# Antibody Fv variants against a bacterial oxidized purine nucleoside triphosphate hydrolase

Target hydrolase: MNIKEYELRLVEPPRQVTITLLLRDHEILLAMKKRGFGSGKWNGVGGKAGQNETVLEAAVRETQEEICVVPKDLQHVGLITFYHPYSHDGQGFNQQVSVYLSRDWQGEPQETEEMRPQWFDLDAIPYHVMWWDDEIWLPLVLSGKKVLAAFMFDENEKIIDQIVEPVVDLN

Starting Fv: VH: QVQLVQSGAEVKKPGASVKVSCKASGYTSTPYFMNWVRQAPGQGLEWMGDIFIYLGTTQYDKKFQGRVTMTRDTSISTAYMELSRLRSDDTAVYYCAREPIDDDGPTGKDVWGQGTTVTVSS VL: DIQMTQSPSFLSASVGDRVTITCRASQGVSNYLAWYQQKPEKAPKRLIYAASNLASGVPSRFSGSGSGTEFTLTISSLQPEDFATYYCQQYYGSTYTFGQGTKLEIK

Folding the sequences together gives this model.
Amino acid sequence: MNIKEYELRLVEPPRQVTITLLLRDHEILLAMKKRGFGSGKWNGVGGKAGQNETVLEAAVRETQEEICVVPKDLQHVGLITFYHPYSHDGQGFNQQVSVYLSRDWQGEPQETEEMRPQWFDLDAIPYHVMWWDDEIWLPLVLSGKKVLAAFMFDENEKIIDQIVEPVVDLN
Amino acid sequence: QVQLVQSGAEVKKPGASVKVSCKASGYTSTPYFMNWVRQAPGQGLEWMGDIFIYLGTTQYDKKFQGRVTMTRDTSISTAYMELSRLRSDDTAVYYCAREPIDDDGPTGKDVWGQGTTVTVSS
Amino acid sequence: DIQMTQSPSFLSASVGDRVTITCRASQGVSNYLAWYQQKPEKAPKRLIYAASNLASGVPSRFSGSGSGTEFTLTISSLQPEDFATYYCQQYYGSTYTFGQGTKLEIK
Repeated sequence: MNIKEYELRLVEPPRQVTITLLLRDHEILLAMKKRGFGSGKWNGVGGKAGQNETVLEAAVRETQEEICVVPKDLQHVGLITFYHPYSHDGQGFNQQVSVYLSRDWQGEPQETEEMRPQWFDLDAIPYHVMWWDDEIWLPLVLSGKKVLAAFMFDENEKIIDQIVEPVVDLN
Repeated sequence: QVQLVQSGAEVKKPGASVKVSCKASGYTSTPYFMNWVRQAPGQGLEWMGDIFIYLGTTQYDKKFQGRVTMTRDTSISTAYMELSRLRSDDTAVYYCAREPIDDDGPTGKDVWGQGTTVTVSS
Repeated sequence: DIQMTQSPSFLSASVGDRVTITCRASQGVSNYLAWYQQKPEKAPKRLIYAASNLASGVPSRFSGSGSGTEFTLTISSLQPEDFATYYCQQYYGSTYTFGQGTKLEIK
């Protein structure tokens, strides 16, 4: 079963999730998750959108909670859906991630109980300690493109199908 | 259709404090910063600082650090700027200006208040 | 702090003229540059944001260009209502700064 066939069987929307990436000069801010799912991997900051907030509001809130900054601009550069058709948790485990870039913020990035931020040179992004899909879509976003993508995973967290499309407009 | 309405003109003596209000009207669900900018007579615009309305976090220009306090009351959609230990060179028009967070890039200050004249004289 | 230098400081032109005002930053500010128009005794009004985006309700004779350290505001055909002082502002650094202003007088 491929992504297009699975999408025809969807009966509930995926969970809405955010990732925010801070950029300066030739550097990107990644954060090491200290606990829980994805601990030990570098990622952007973010999390699930609550029921009483927009996806944009969630991106702002999660960035402040995790690294103590309030982004002043956010550029929506990616809409990436993660499908888990073999999950025992059903379609509720599917996630749709809105990816934002920010180049201006109030405050300075700081370590919290949840995340340890670190600046990386854009030529030295540590993909080998990031999620497997990041190596596929993040370079496109950093080149200035907007990306609409879907990844489908087996029960062992391996990609078994993917669609990755550079687009002019995500909405 | 967002409008910013500021409090009226103030006349103060050196050493006093002034607190200027800025009330936002019109619907807004977008998170935003309120900026404060002043303009001395015959002079250009000078940024003083900003406040993130949702959380109340602030950032001040070094020139005003220690003399300026920016606050807000979200229940009445009003931001405040207080400047203490006034001097004659603090005579200026003080503006509030909204800076929304948008997902289509940087916006700048999209709405300005009408200005509040503060005169500091002995 | 990032210094913003506008040129010229004063400009006199006729209705219908093409007018160009430049703004130079002391260090790169990407496209985090806005242009404001201020008429006598009025609050500033946003004309251009993100270096080149025309604000809603602003006439199409206004345009902005540039990135990094050099920026230009252009009025393609000057109108009588364009008499004002024009300011650039960078909003890239932690301290936002304005240019000193360009006063435009219409003959």

The site on the hydrolase comprised a helix face carrying Leu56, Glu57, Val60 and Gln64, a loop and strand running from Val70 to His76, and a neighbouring stretch from Arg103 to Gly107. It offered a hydrophobic patch beside charged and polar side chains, including Lys72, Asp73, Asp104 and Gln106.

Every structure and outcome described here was computed, not measured. Each variant was compared with the reference, the best design up to that point. Antibody residues are labelled VH or VL and numbered sequentially along each chain.

## VH p.Phe52Ile

This mutation was predicted to be severely damaging. In the starting design, VH Phe52 in CDR-H2 lay against target Val60 and Val70. Isoleucine is also hydrophobic, but its smaller, β-branched side chain may have fitted that patch poorly. The variant could not be placed reliably on the target, so its contacts were unknown, and the starting design remained the reference.

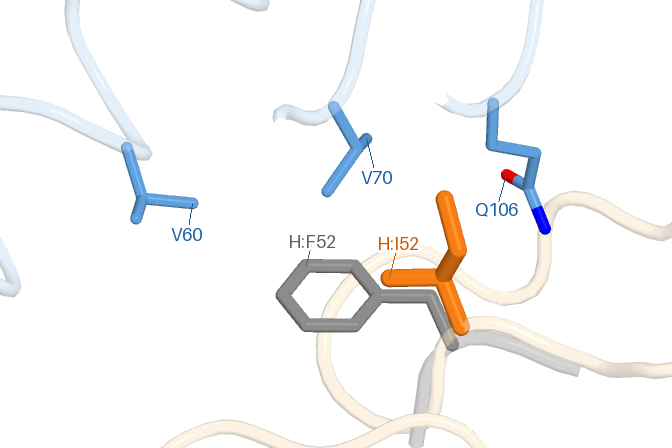
VH p.Phe52Ile laid onto the earlier design's pose, with the old side chain in gray, the new one in orange, and target Val60, Val70 and Gln106 in blue. These views use one predicted model apiece and draw its polar contacts as dashes; the description keeps to bonds found in a majority of the models.

## VL p.Tyr32Leu

Leucine at this CDR-L1 position was predicted to be damaging and was not kept. VL Tyr32 had hydrogen-bonded to target Asp73 and rested against Asp73, Arg103 and Asp104. Leucine lacks the hydroxyl and probably suited this charged surface less well, although no dependable model of the complex emerged.

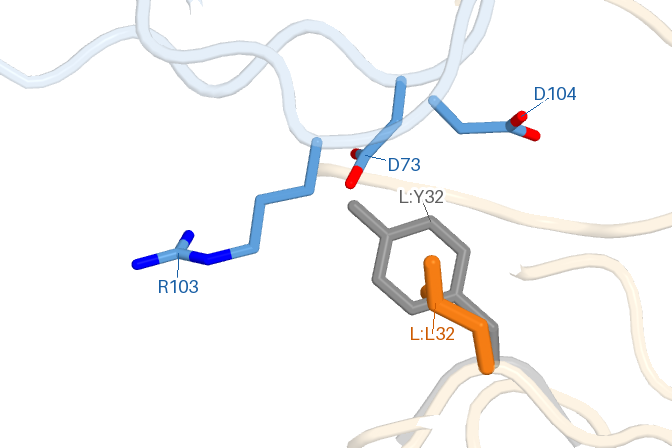
VL p.Tyr32Leu beside target Asp73, Arg103 and Asp104.

## VH p.Gln59Leu

The prediction for this CDR-H2 mutation was that it would be highly damaging, and the reference stood. VH Gln59 had leaned on target Gln106. A nonpolar side chain may have been a poor neighbour for that amide, but the variant's binding mode was too uncertain to confirm this.

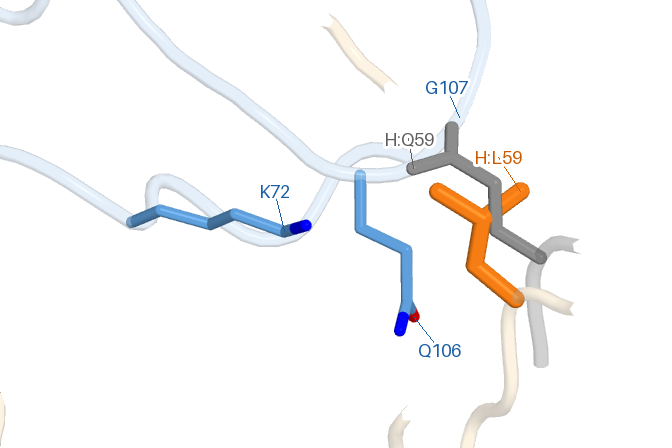
VH p.Gln59Leu with target Lys72, Gln106 and Gly107.

## VH p.Pro106Arg

Arginine here was predicted to be damaging and was dropped. VH Pro106 in CDR-H3 had only grazed target Asp73. Arginine could in principle pair with that carboxylate, but the modelling gave no reliable arrangement of the complex. Losing proline's constraint on the loop was one possible cause.

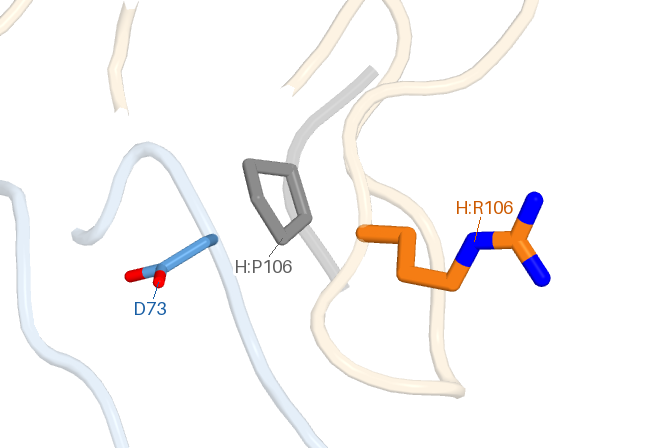
VH p.Pro106Arg near target Asp73.

## VH p.Phe52Ile/p.Leu55His

Together, these CDR-H2 mutations were predicted to be severely damaging. VH Phe52 had covered target Val60 and Val70, while VH Leu55 had met target Gln64. Neither replacement could be positioned with confidence. Because VH p.Phe52Ile had already done great harm alone, the histidine's effect remained unclear. Neither was retained.

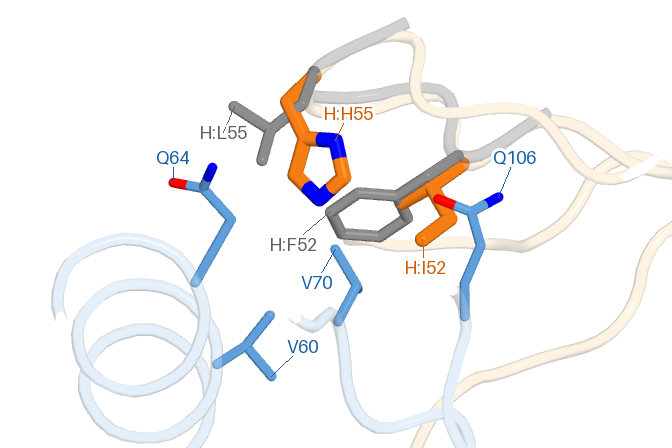
VH p.Phe52Ile/p.Leu55His superimposed on the earlier design's pose, with target Val60, Gln64, Val70 and Gln106.

## VL p.Tyr32Lys

In the starting design, this mutation was predicted to be strongly damaging, and it was set aside. Lysine might seem a natural partner for target Asp73 and Asp104, but it replaced a ring that had contacted both, along with Arg103, and a hydroxyl bonded to Asp73. No trustworthy pose resulted, suggesting that this version of the interface relied on the tyrosine.

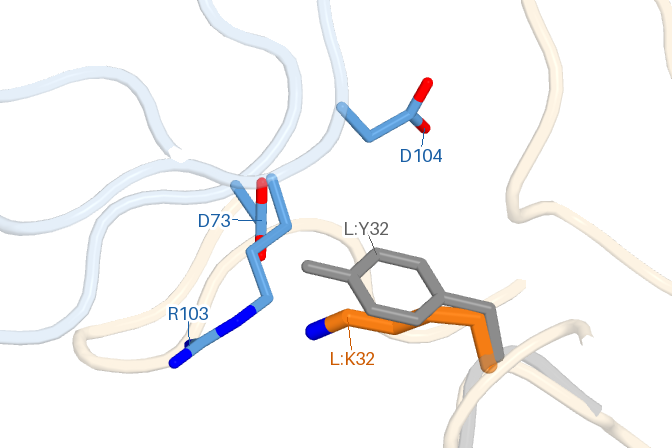
VL p.Tyr32Lys superimposed on the earlier design's pose, with target Asp73, Arg103 and Asp104.

## VL p.Tyr92Lys

This CDR-L3 mutation was predicted to be highly advantageous, and the variant became the reference. VL Tyr92 had made only glancing contact with target Asp25 and Asp104, and the lysine was similarly peripheral to target Lys72 and Asp104.

The larger changes lay elsewhere. VH Pro31 gained contact with target Leu56, and VH Tyr54 hydrogen-bonded to target Glu53 and settled against Glu57. A close approach between the negative charges of VH Glu99 and target Asp104 disappeared, as did the hydrogen bonds from VH Thr57 to target Gln106. A positive charge near an acidic part of the target may have favored a different seating of the Fv, but the lysine's own contacts did not explain the gain.

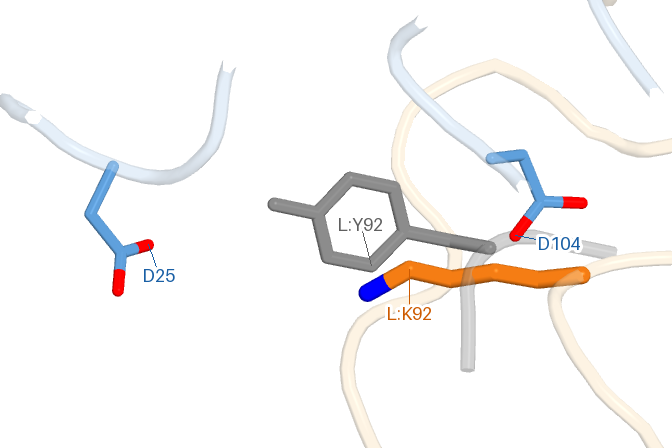
VL p.Tyr92Lys with target Asp25 and Asp104.

## VH p.Pro31Leu/p.Asp102Thr

The pair was predicted to be strongly advantageous, and both mutations were carried forward. In CDR-H1, VH Leu31 kept proline's contacts with target Leu56 and Glu57 and also reached Val60. In CDR-H3, VH Asp102 had brushed target Leu74, and threonine brushed both Leu74 and Leu56.

VH Ile101 shifted from target Leu74 to Val60, and VL Ser94 gained a hydrogen bond to the backbone of target Gly107. Packing was lost between VH Asp103 and target His76, and between VL Tyr96 and target Lys72. More nonpolar surface and less charge plausibly suited the hydrophobic patch, but neither mutation was tested alone.

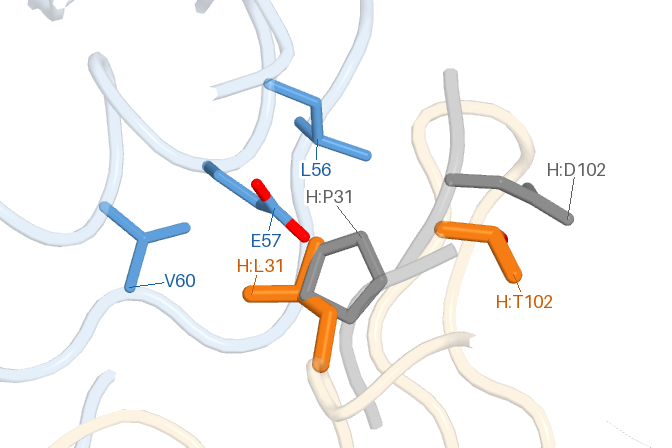
VH p.Pro31Leu/p.Asp102Thr with target Leu56, Glu57 and Val60.

## VH p.Asp103Gly/VL p.Tyr32Lys

This combination was predicted to be damaging, leaving the reference unchanged. VH Asp103 had rested on target Leu56, whereas glycine only skimmed Leu74 and Gln75. VL Lys32 retained contact with target Asp104 but lost the tyrosine's hydrogen bond and packing with Asp73. VH Ile101 also left target Val60. A more flexible CDR-H3 may have contributed, though the cost could not be assigned to either mutation.

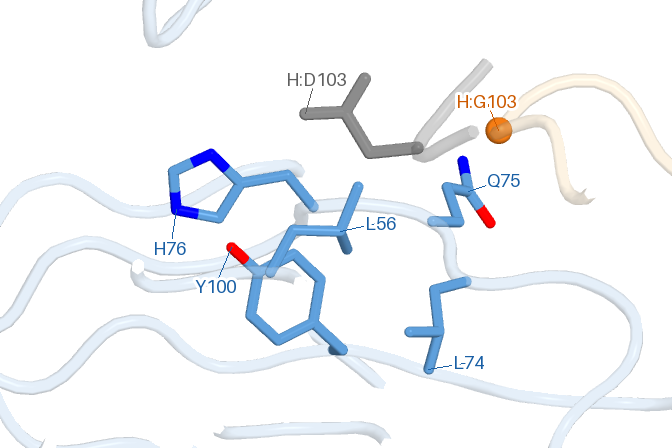
VH p.Asp103Gly with target Leu56, Leu74, Gln75, His76 and Tyr100.

## VH p.Phe52Leu

Leucine at VH position 52 was predicted to be advantageous and joined the reference. It touched target Val60 and Val70 more lightly than phenylalanine had, but VH Leu55 now reached target Val60 and VH Thr57 met target Gln64. The smaller residue may have let CDR-H2 settle against the helix. Size alone could not account for this, given the earlier result with isoleucine; different branching or the intervening mutations could have mattered.

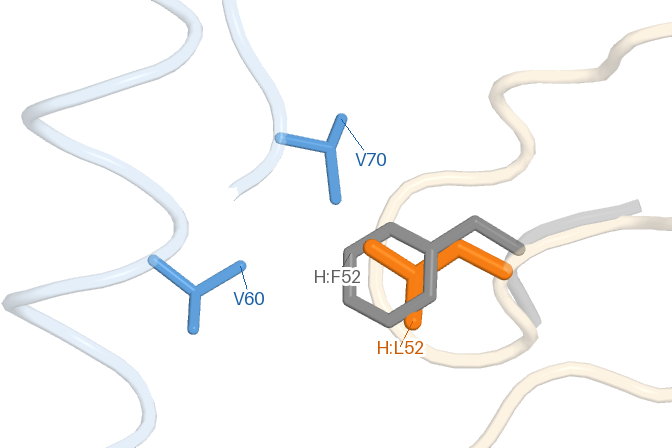
VH p.Phe52Leu beside target Val60 and Val70.

## VL p.Tyr91Glu

Glutamate was predicted to be tolerated, with essentially no change, and was not adopted. Both residues hydrogen-bonded to target Lys72 through the CDR-L3 backbone, which probably explained why such different side chains were interchangeable.

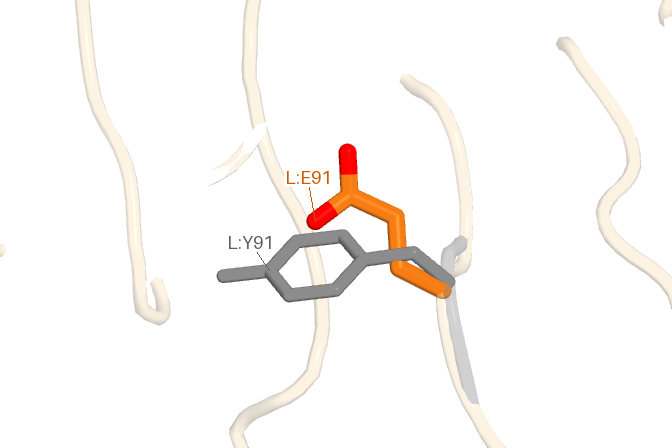
VL p.Tyr91Glu, with no target residue close enough to be drawn.

## VH p.Glu99Asp

Shortening this CDR-H3 side chain was predicted to be tolerated but neutral, so the reference stayed. VH Glu99 had been at the edge of contact with target Lys72, and aspartate made no consistent contact. There was apparently little to lose.

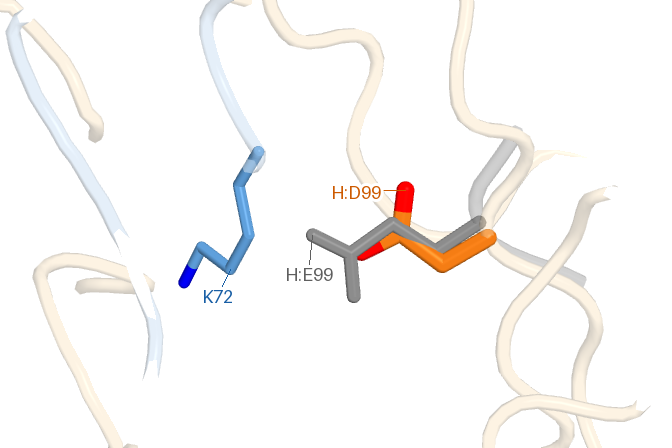
VH p.Glu99Asp near target Lys72.

## VL p.Tyr32Lys in the updated reference

This time the mutation was predicted to be tolerated, leaving the variant about level with the reference, and it was not carried forward. VL Lys32 again kept contact with target Asp104 and gave up Asp73. Meanwhile, VH Thr102 formed a backbone-to-backbone hydrogen bond with target Leu74, and VH Asp104 formed a salt bridge with target Lys146, although VH Asp103 lost target Leu56. The new CDR-H3 contacts may have compensated, so the cost of removing the tyrosine appeared to depend on the surrounding sequence.

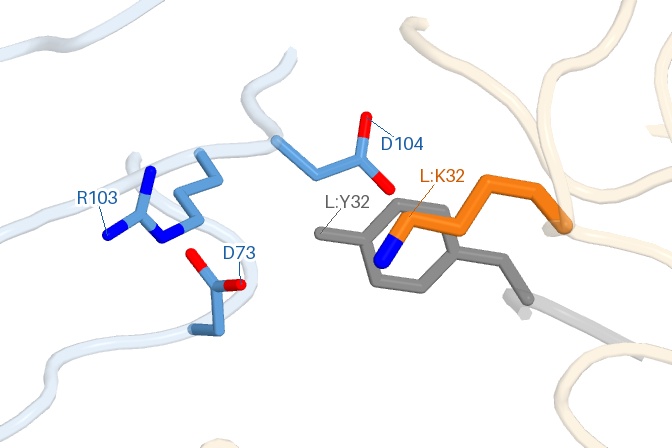
VL p.Tyr32Lys with target Asp73, Arg103 and Asp104.

## VH p.Tyr54Asn/VL p.Gly93Gln

These two mutations were predicted to be severely damaging and were discarded. VH Tyr54 had hydrogen-bonded to target Glu53 and lain against Glu53 and Glu57, whereas the shorter asparagine scarcely reached Glu57. The backbone of VL Gly93 had bonded to target Lys72 and Asp104, but glutamine held no stable contact, perhaps because the loop needed a conformation accessible to glycine.

The backbone bond from VL Tyr91 to target Lys72 also vanished, as did the contacts of VH Leu55 with target Val60 and VH Thr57 with target Gln64. Both chains lost contacts, and neither mutation could be singled out.

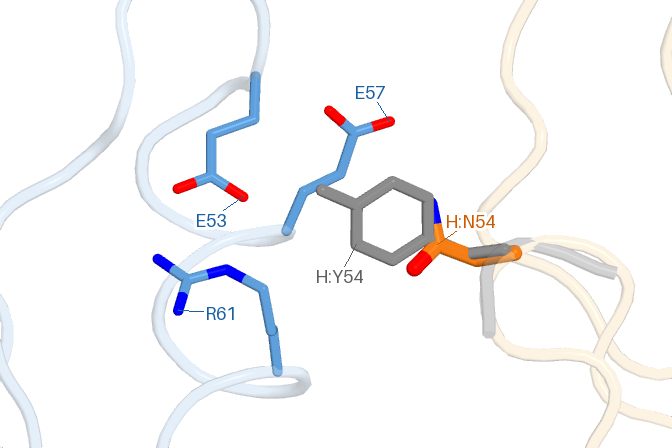
VH p.Tyr54Asn with target Glu53, Glu57 and Arg61.

## VH p.Pro31Leu/p.Phe52Leu/p.Asp102Thr with VL p.Tyr92Lys

The best design overall carried these four mutations and was predicted to be far better than the starting Fv.

Final Fv: VH: QVQLVQSGAEVKKPGASVKVSCKASGYTSTLYFMNWVRQAPGQGLEWMGDILIYLGTTQYDKKFQGRVTMTRDTSISTAYMELSRLRSDDTAVYYCAREPITDDGPTGKDVWGQGTTVTVSS VL: DIQMTQSPSFLSASVGDRVTITCRASQGVSNYLAWYQQKPEKAPKRLIYAASNLASGVPSRFSGSGSGTEFTLTISSLQPEDFATYYCQQYKGSTYTFGQGTKLEIK

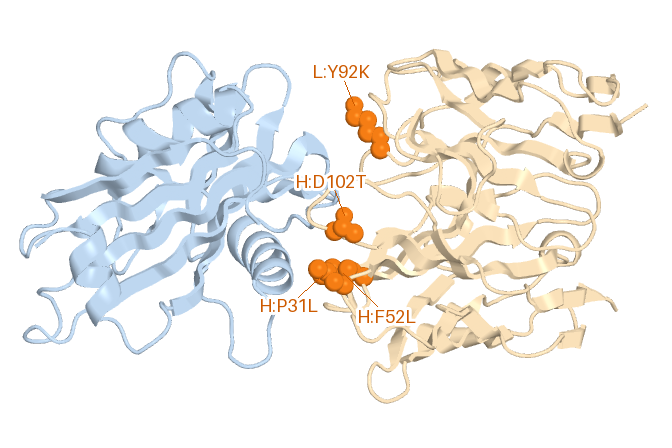
The whole final complex, with the target in pale blue, the Fv in pale orange and the side chains that differ from the start as orange spheres.

## What the predictions favored

Against target Leu56, Val60 and Val70, the predictions favored hydrophobic side chains: VH Leu31, Phe33, Leu52, Leu55 and Ile101, with uncharged VH Thr102 nearby. VH Tyr54 extended this surface to target Glu53 and Glu57 with a ring and a hydroxyl.

The polar side of the site was met largely by hydrogen bonds. Target Lys72 engaged VL Tyr96 and the backbones of VL Tyr91 and Gly93, while target Asp73 paired with VL Tyr32, Gln106 with VH Asp50, and Gly107 with VL Ser94. Lysine was strongly preferred over tyrosine at VL position 92, whereas VL position 91 and VH position 99 each accepted the replacement tried.

The predictions argued against VH Ile52, Leu59 and Arg106 and VL Leu32, at least in the starting design, and against replacing VH Tyr54 and VL Gly93 together. VL Lys32 was tolerated in only one of three settings and never brought a gain, leaving tyrosine the safer choice.